Designing a minibinder against an Opitutae aminotransferase domain

This site asks a binder to cover nonpolar side chains on several helices while also satisfying the polar groups and exposed backbone of nearby loops and a strand. The target is the aminotransferase class I/classII large domain-containing protein from Opitutae, and the binder has 64 residues, forming two helices and a tail. All structures here are computed rather than measured, so every change in binding is a prediction.

Target sequence: MGFGLADVAYRYGDPWLGDAIDYLRENRDFAFSELSRMKGLKPFSPSATYLLWIDARDLPVDSPCSFFEDAGVGLSDGKDFGTPGFLRMNLACSRELLAQALERMSSSLIDL

Starting binder: QFSREERMAALALPAQIALEEMRKNKGNPKAREFWSEIFKGLSKELKEYFGDSFSEFDFLWLKN

The predicted pose of the binder on its target:
């Protein structure tokens, strides 16, 4: 049997796992709220995961992924998953990194 | 309590930590190998459960 982090969570009990899940949910709720205020972006969460989808088809740019990469934020391009015009944000990160990413995204949209 | 999906998704946090530790330890091959092995194990579990919804290159990043 390979050593997996599910084994680590089992061995060290539910408190760390509960804290991790709460942190991810808080990251999701924070990102959802911030992205919802950004013109041209419509975030959605299909389930309780560490991923948040963003409908960016209303942004007046050729590639939303490249646009935000130029603003210093690396997101996943939905075309790699069969959904062009969408972005995917991985929420498994520190709150500080997430907040900075969202701030850069918001700032980049001011000039559009 | 926690759905199976939530329990598996929680593994993405230590995976991200392992990536950061690899970056911090670029001058220390043994430390990098340690964190790389942890990251590979977590990535395998995440890939097995989430399939095409997971990519090890799909973590949020910022340019400095």
């Amino acid at each position: 049997m390979g050593f997996g982090l599910a084994d680590v969570a089992y061995r060290y009990g539910d408190p760390w796992l509960g804290d991790a899940i709460d942190y991810l949910r808080e990251n999701r709720d924070f990102a959802f709220s911030e992205l919802s205020r950004m013109k041209g972006l419509k975030p959605f969460s299909p389930s309780a995961t560490y991923l948040l989808w963003i409908d960016a088809r209303d942004l007046p740019v050729d590639s939303p992924c490249s646009f935000f990469e130029d603003a210093g934020v690396g997101l996943s391009d939905g075309k790699d998953f069969g959904t062009p015009g969408f972005l995917r944000m991985n929420l498994a990160c520190s709150r500080e990194l997430l907040a900075q990413a969202l701030e850069r995204m918001s700032s980049s949209l001011i000039d559009l | 309590q926690f759905s199976r999906e939530e329990r598996m998704a929680a593994l993405a946090l230590p995976a991200q930590i392992a990536l950061e530790e690899m970056r911090k330890n670029k001058g220390n091959p043994k430390a990098r190998e340690f964190w790389s092995e942890i990251f590979k194990g977590l990535s395998k579990e995440l890939k097995e459960y989430f399939g095409d919804s997971f990519s090890e290159f799909d973590f949020l990043w910022l340019k400095n």

Swaps always refer to the binder, and target residues are marked as such. Each trial is made on the running best and compared with it.

1. L13P changes a first-helix leucine that rests against target A20, Y23, L24 and A92. Computed binding goes down, and the starting design stays. No reliable pose emerges, plausibly because proline both removes nonpolar bulk and disrupts the helix.

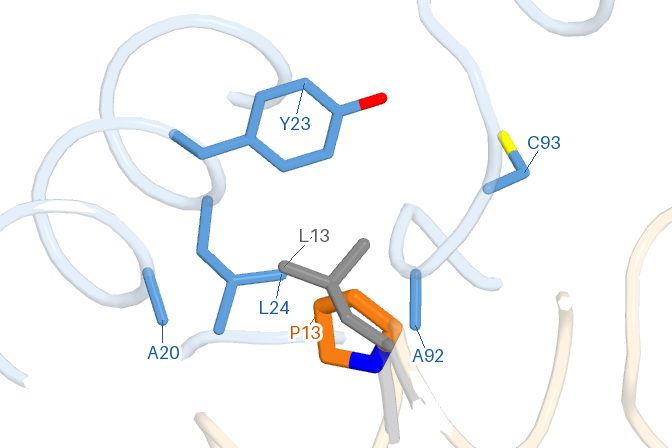
L13P beside target A20, Y23, L24 and A92, with the old side chain gray, the new one orange and target residues blue. Each close-up shows one of several predicted models, with close polar atoms joined by dashes; some don't hold up in repeat predictions, and the text doesn't count them.

2. L13E+L62Y alters the same leucine and a tail leucine that contacts target V73, L97, Q100, A101 and R104. Again computed binding goes down, and the binder cannot be placed with confidence. Burying a charge at position 13 is a likely cost, though the tyrosine may contribute.

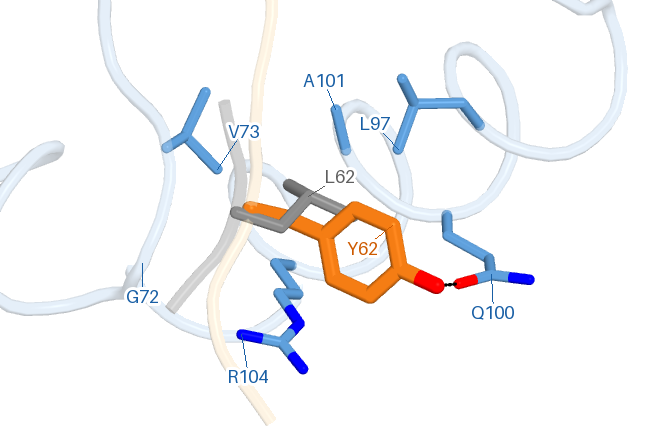
L62Y with target V73, L97, Q100, A101 and R104.

3. In A9V+L11V+F59A, the alanine grazes target L24, T49 and Y50, the leucine grazes target A6, and the phenylalanine lies against target N90. Computed binding is about the same, so the swaps are not kept. V9 meets target Y50, V11 has no lasting contact, and A59 only brushes target G74 and N90. Binder E20 gains hydrogen bonds to target S94 while binder S53 loses one to target R88, so gains and losses may cancel.

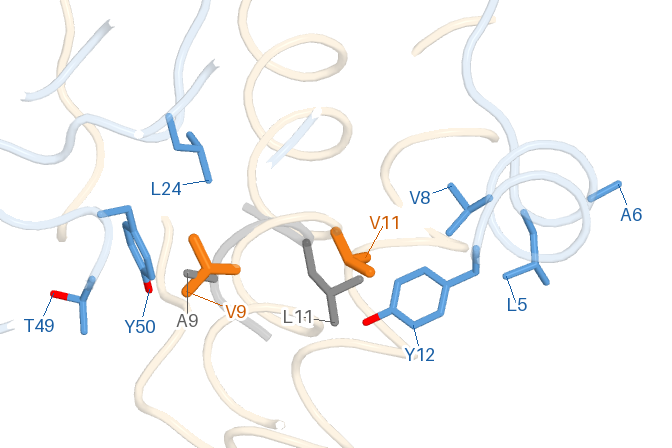
A9V and L11V with target A6, L24, T49 and Y50.

4. F54T+F57M+D58Q replaces two phenylalanines, the first skimming target Y50 and R88 and the second without a steady partner. The aspartate hydrogen-bonds to target S76 and N90 and forms a salt bridge with target R88. Computed binding goes up, making this the running best. Q58 keeps both hydrogen bonds without the salt bridge, while T54 and M57 make little or no contact. Binder M8 replaces binder A12 and F50 against target Y50, and binder E20 bonds to target S94. The gain may come from this resettling, but no single swap can be credited.

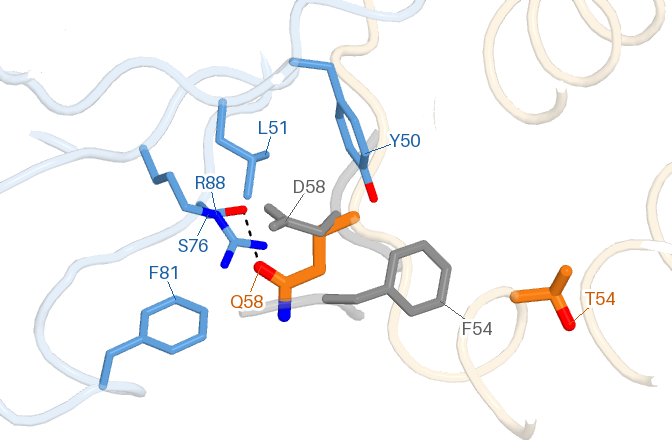
D58Q and F54T with target Y50, S76 and R88.

5. I38K changes a second-helix residue with no lasting target contact. Computed binding goes up, and the swap is carried forward. The lysine has no steady partner either, so the contacts do not explain the gain.

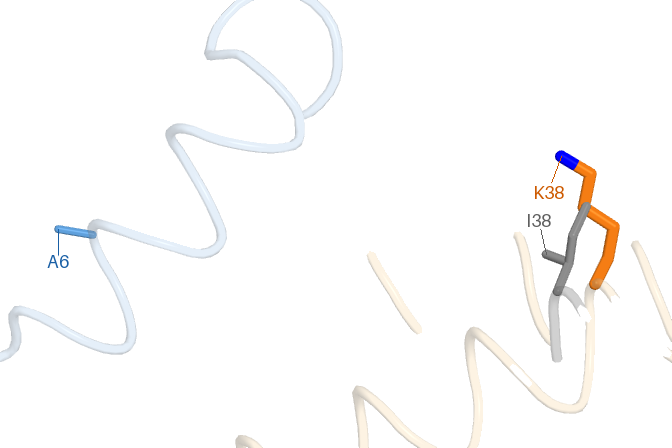
I38K with target A6.

6. In L13I+E56Y+Q58K, the leucine sits among target A20, Y23, L24, A92 and C93, the glutamate grazes target R88, and the glutamine bonds to target S76 and N90. Computed binding goes down sharply, with no dependable pose. Isoleucine's branching may fit poorly, or target R88 may repel the lysine.

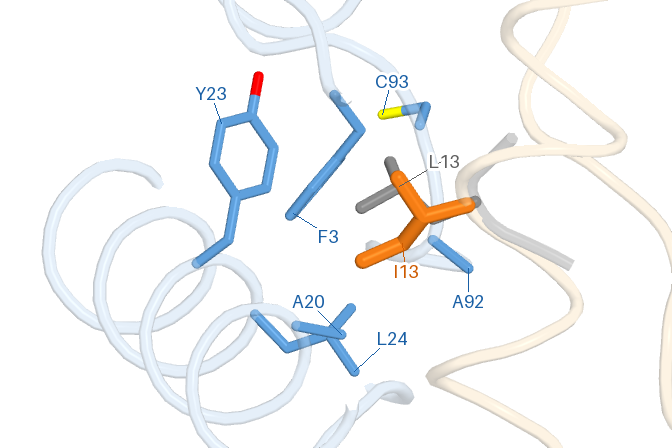
L13I with target A20, Y23, L24, A92 and C93.

7. L62V shortens the tail leucine lying on target L97, Q100, A101 and R104. Computed binding holds roughly level, and leucine stays. Valine keeps the first three contacts, suggesting that this side chain need not reach target R104.

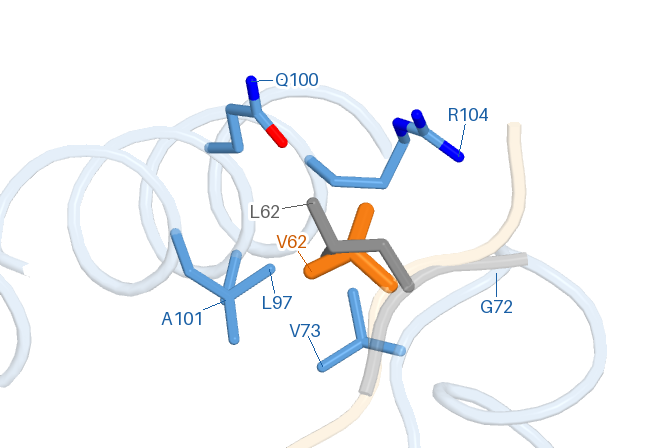
L62V with target L97, Q100, A101 and R104.

8. L13A trims the leucine held by target A20, Y23, L24, A92 and C93. This single swap sends computed binding far down. Alanine reaches only target A92, and binder Q58 loses its backbone bond to target N90. Filling this nonpolar pocket appears central to the interface.

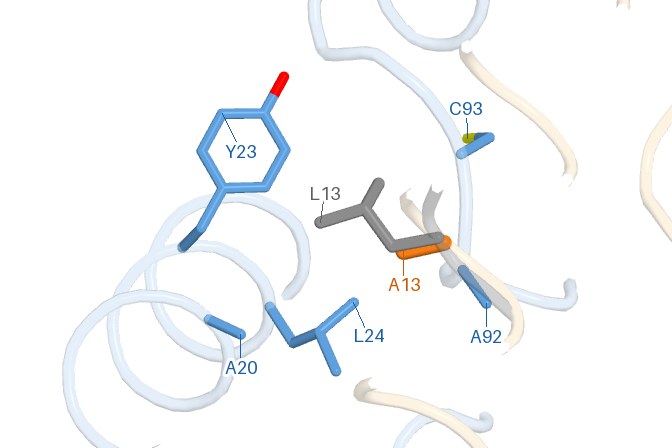
L13A with target A20, Y23, L24, A92 and C93.

9. E6D+E20R+L60F alters three interface residues. E6 touches target I21 and T49, E20 bonds to target S94, and L60 nestles among target M89, L97, L98 and A101. Computed binding goes down steeply, and the pose is uncertain. Arginine may be unable to replace glutamate as a hydrogen-bond acceptor, and phenylalanine may crowd the leucine's niche.

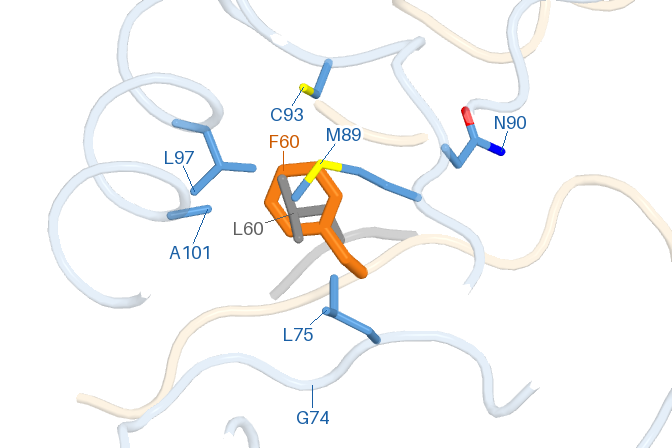
L60F with target M89, L97 and A101.

10. A12H enlarges a first-helix alanine in light contact with target A92. Computed binding goes down. Histidine makes the same faint contact, but binder M8 leaves target Y50 and binder L13 leaves target A20, so the ring may nudge the helix out of position.

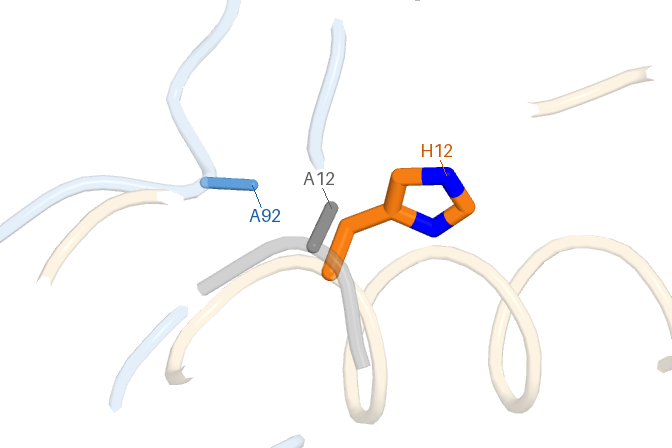
A12H with target A92.

11. E5R+E6Y+E20P replaces three glutamates. The first skims target A48, T49 and Y50, the second meets target I21 and T49, and the third bonds to target S94. Computed binding goes far down, leaving no trustworthy pose. Proline cannot make E20's side-chain bonds and may distort the helix, though its share of the loss is unknown.

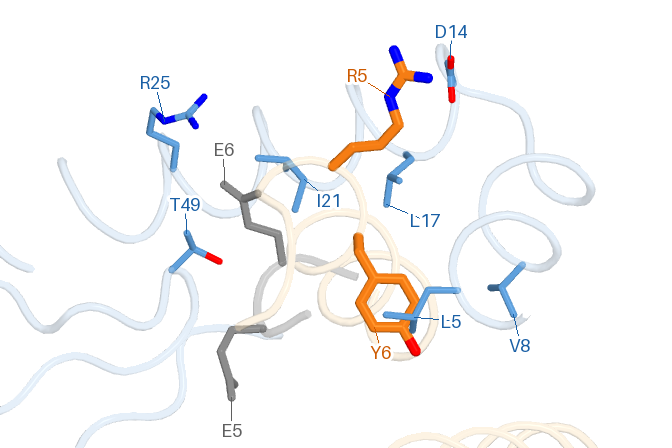
E6Y and E5R, laid onto the earlier design's pose, with target I21, R25 and T49.

12. E20L+E45W removes the partner of target S94 and a second-helix glutamate with no stable contact. Computed binding goes down heavily, and the binder has no clear placement. Lost hydrogen bonds at position 20 or excess bulk at 45 could be responsible.

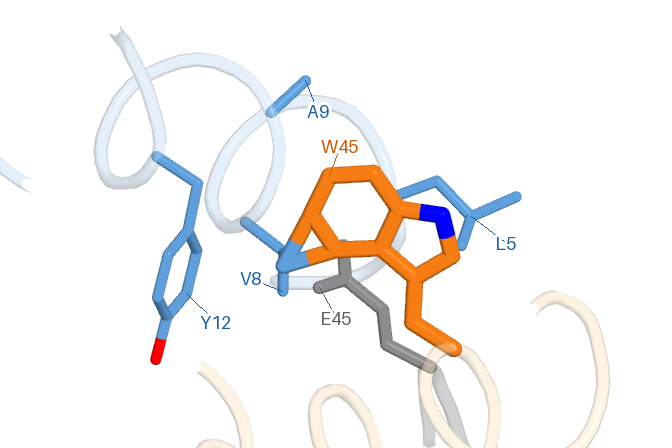
E45W with target L5, V8, A9 and Y12.

13. L13M+L62Q changes the leucine in the pocket by target Y23 and the one on target L97 and A101. Computed binding goes down by a wide margin, without a reliable pose. Flexible methionine may fill the pocket less well, and polar glutamine may suit the tail's patch poorly, but the effects cannot be separated.

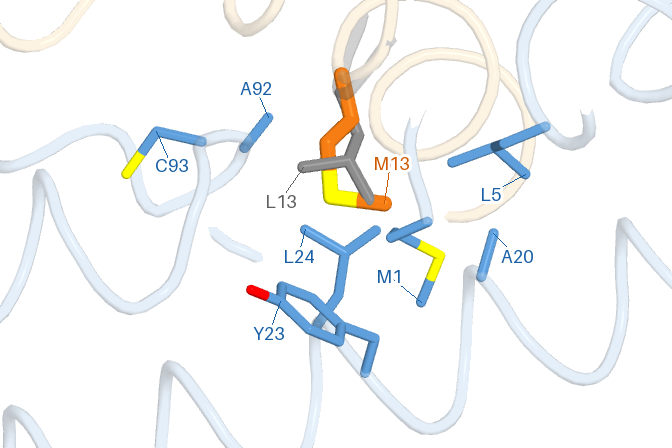
L13M with target A20, Y23, L24, A92 and C93.

14. Q1R changes the binder's first residue, which has no regular target partner. Computed binding is essentially unchanged, and the swap is dropped. Arginine finds no partner either, as might be expected at a loose chain end.

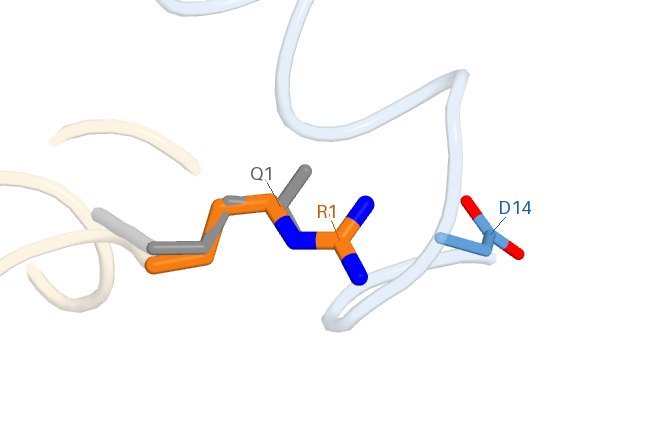
Q1R with target D14.

15. M57Q replaces a tail methionine that brushes target N90. Computed binding goes down. Glutamine brushes the same residue, yet binder M8 and L13 lose target Y50 and A20, respectively. The effect seems indirect, perhaps through methionine supporting the binder's own shape.

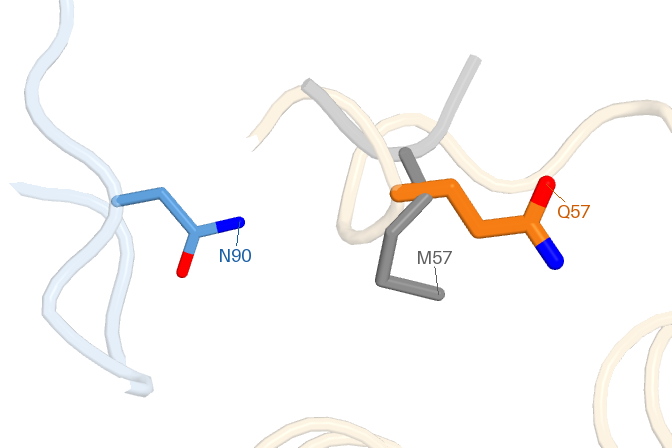
M57Q with target N90.

16. Q16P+L62D changes a first-helix glutamine lying against target A92 and C93, and the leucine on target L97, Q100, A101 and R104. Computed binding goes down sharply, and no convincing pose forms. Proline within a helix and a charge against nonpolar surface are both plausible causes.

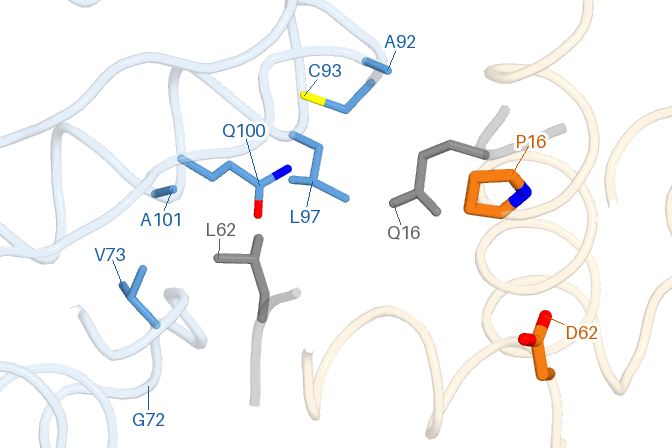
L62D and Q16P, laid onto the earlier design's pose, with target A92, C93, L97 and A101.

17. P14A+E45V replaces one residue in each helix, neither in steady contact with the target. Computed binding goes up, and both swaps join the running best. A14 grazes target W16, V45 rests on target A6, and binder F2 gains target D14. Removing proline may steady the first helix while valine adds nonpolar contact, but neither is tested alone.

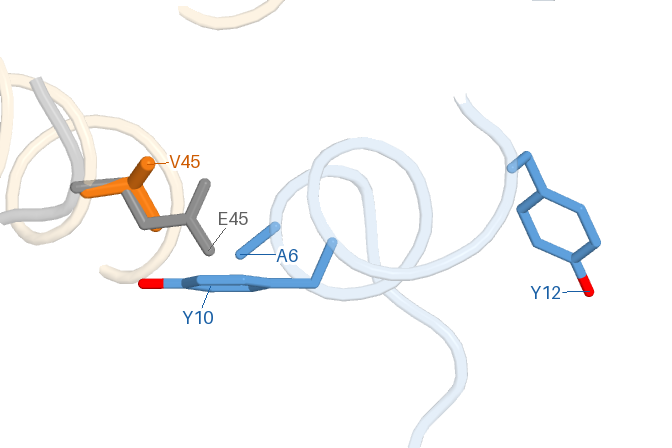
E45V with target A6, Y10 and Y12.

18. In L42E+Q58L+L62M, L42 skims target L5 and A6, Q58 bonds to target S76, and L62 covers target L97, Q100, A101 and R104. Together they bring computed binding down. M62 keeps those contacts and E42 grazes target Y12, but L58 cannot make the hydrogen bond, and binder L60 loses target M89. These losses may account for the decline.

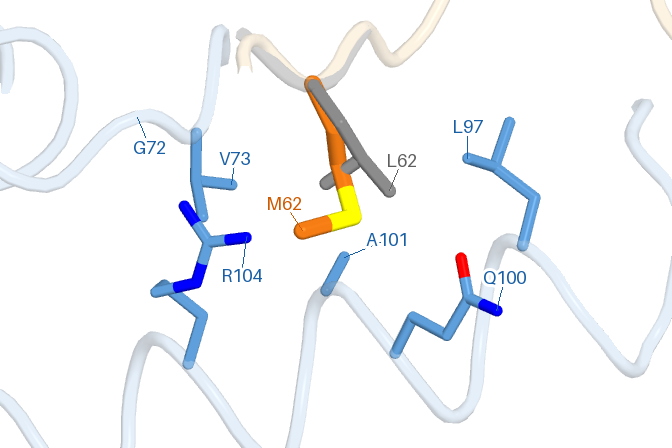
L62M with target L97, Q100, A101 and R104.

19. R7V+A10W+L62T changes an arginine on target L17, an alanine on target W16, and the same tail leucine. Computed binding goes far down. W10 spreads over target A9, G13, D14, L17 and A20, and T62 bonds to target Q100. However, V7 gives up target L17, and binder L60 loses target M89 and L97. The new contacts may come at the expense of better-fitting ones.

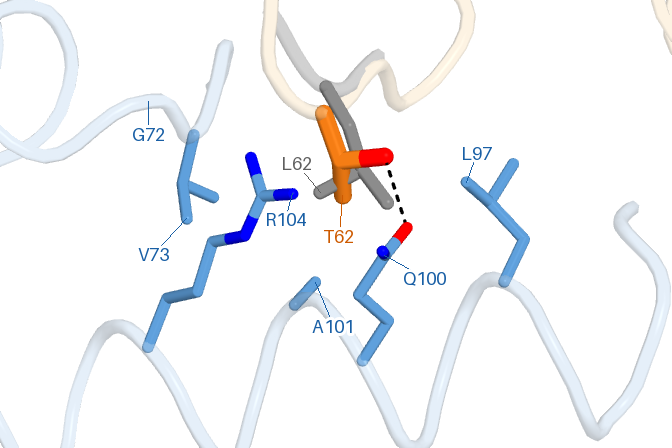
L62T with target L97, Q100, A101 and R104.

The best design overall comes from trial 17 and carries P14A+I38K+E45V+F54T+F57M+D58Q. Its predicted binding is far better than the starting design's, and its interface is modelled with confidence.

Final binder: QFSREERMAALALAAQIALEEMRKNKGNPKAREFWSEKFKGLSKVLKEYFGDSTSEMQFLWLKN

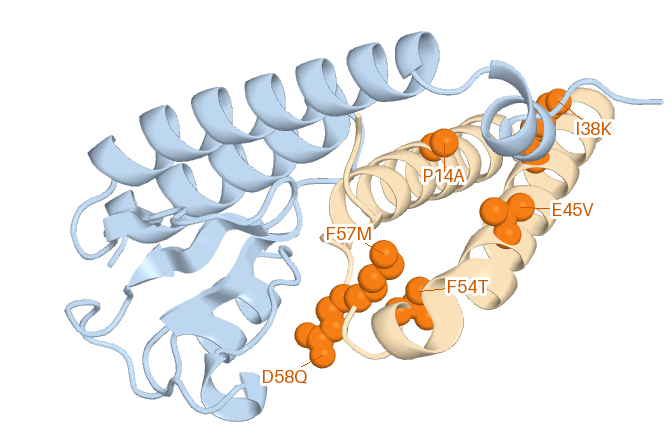
The final complex, with the target pale blue, the binder pale orange and side chains that differ from the start as orange spheres.

The predictions favor leucine at binder position 13, filling the pocket of target A20, Y23, L24, A92 and C93. Alanine and proline each lower computed binding there, while other replacements appear only in combinations. Nearby, small A12 is preferred to histidine. The best design also keeps Q16 against target A92 and C93, and E20 bonded to target S94, although neither is tested alone.

In the tail, the favored pattern is methionine at 57, a hydrogen-bonding side chain at 58 for target S76, and leucine at 60 among target M89, L97, L98 and A101. Position 62 accepts leucine or valine, while binder W61 and K63 pair their backbones with target G74 and G72. Elsewhere, the predictions favor lysine at 38, and alanine at 14 together with valine at 45.

They disfavor designs that add prolines to the first helix, put charged or polar groups in place of the contacting leucines, or gain bulk while loosening existing packing.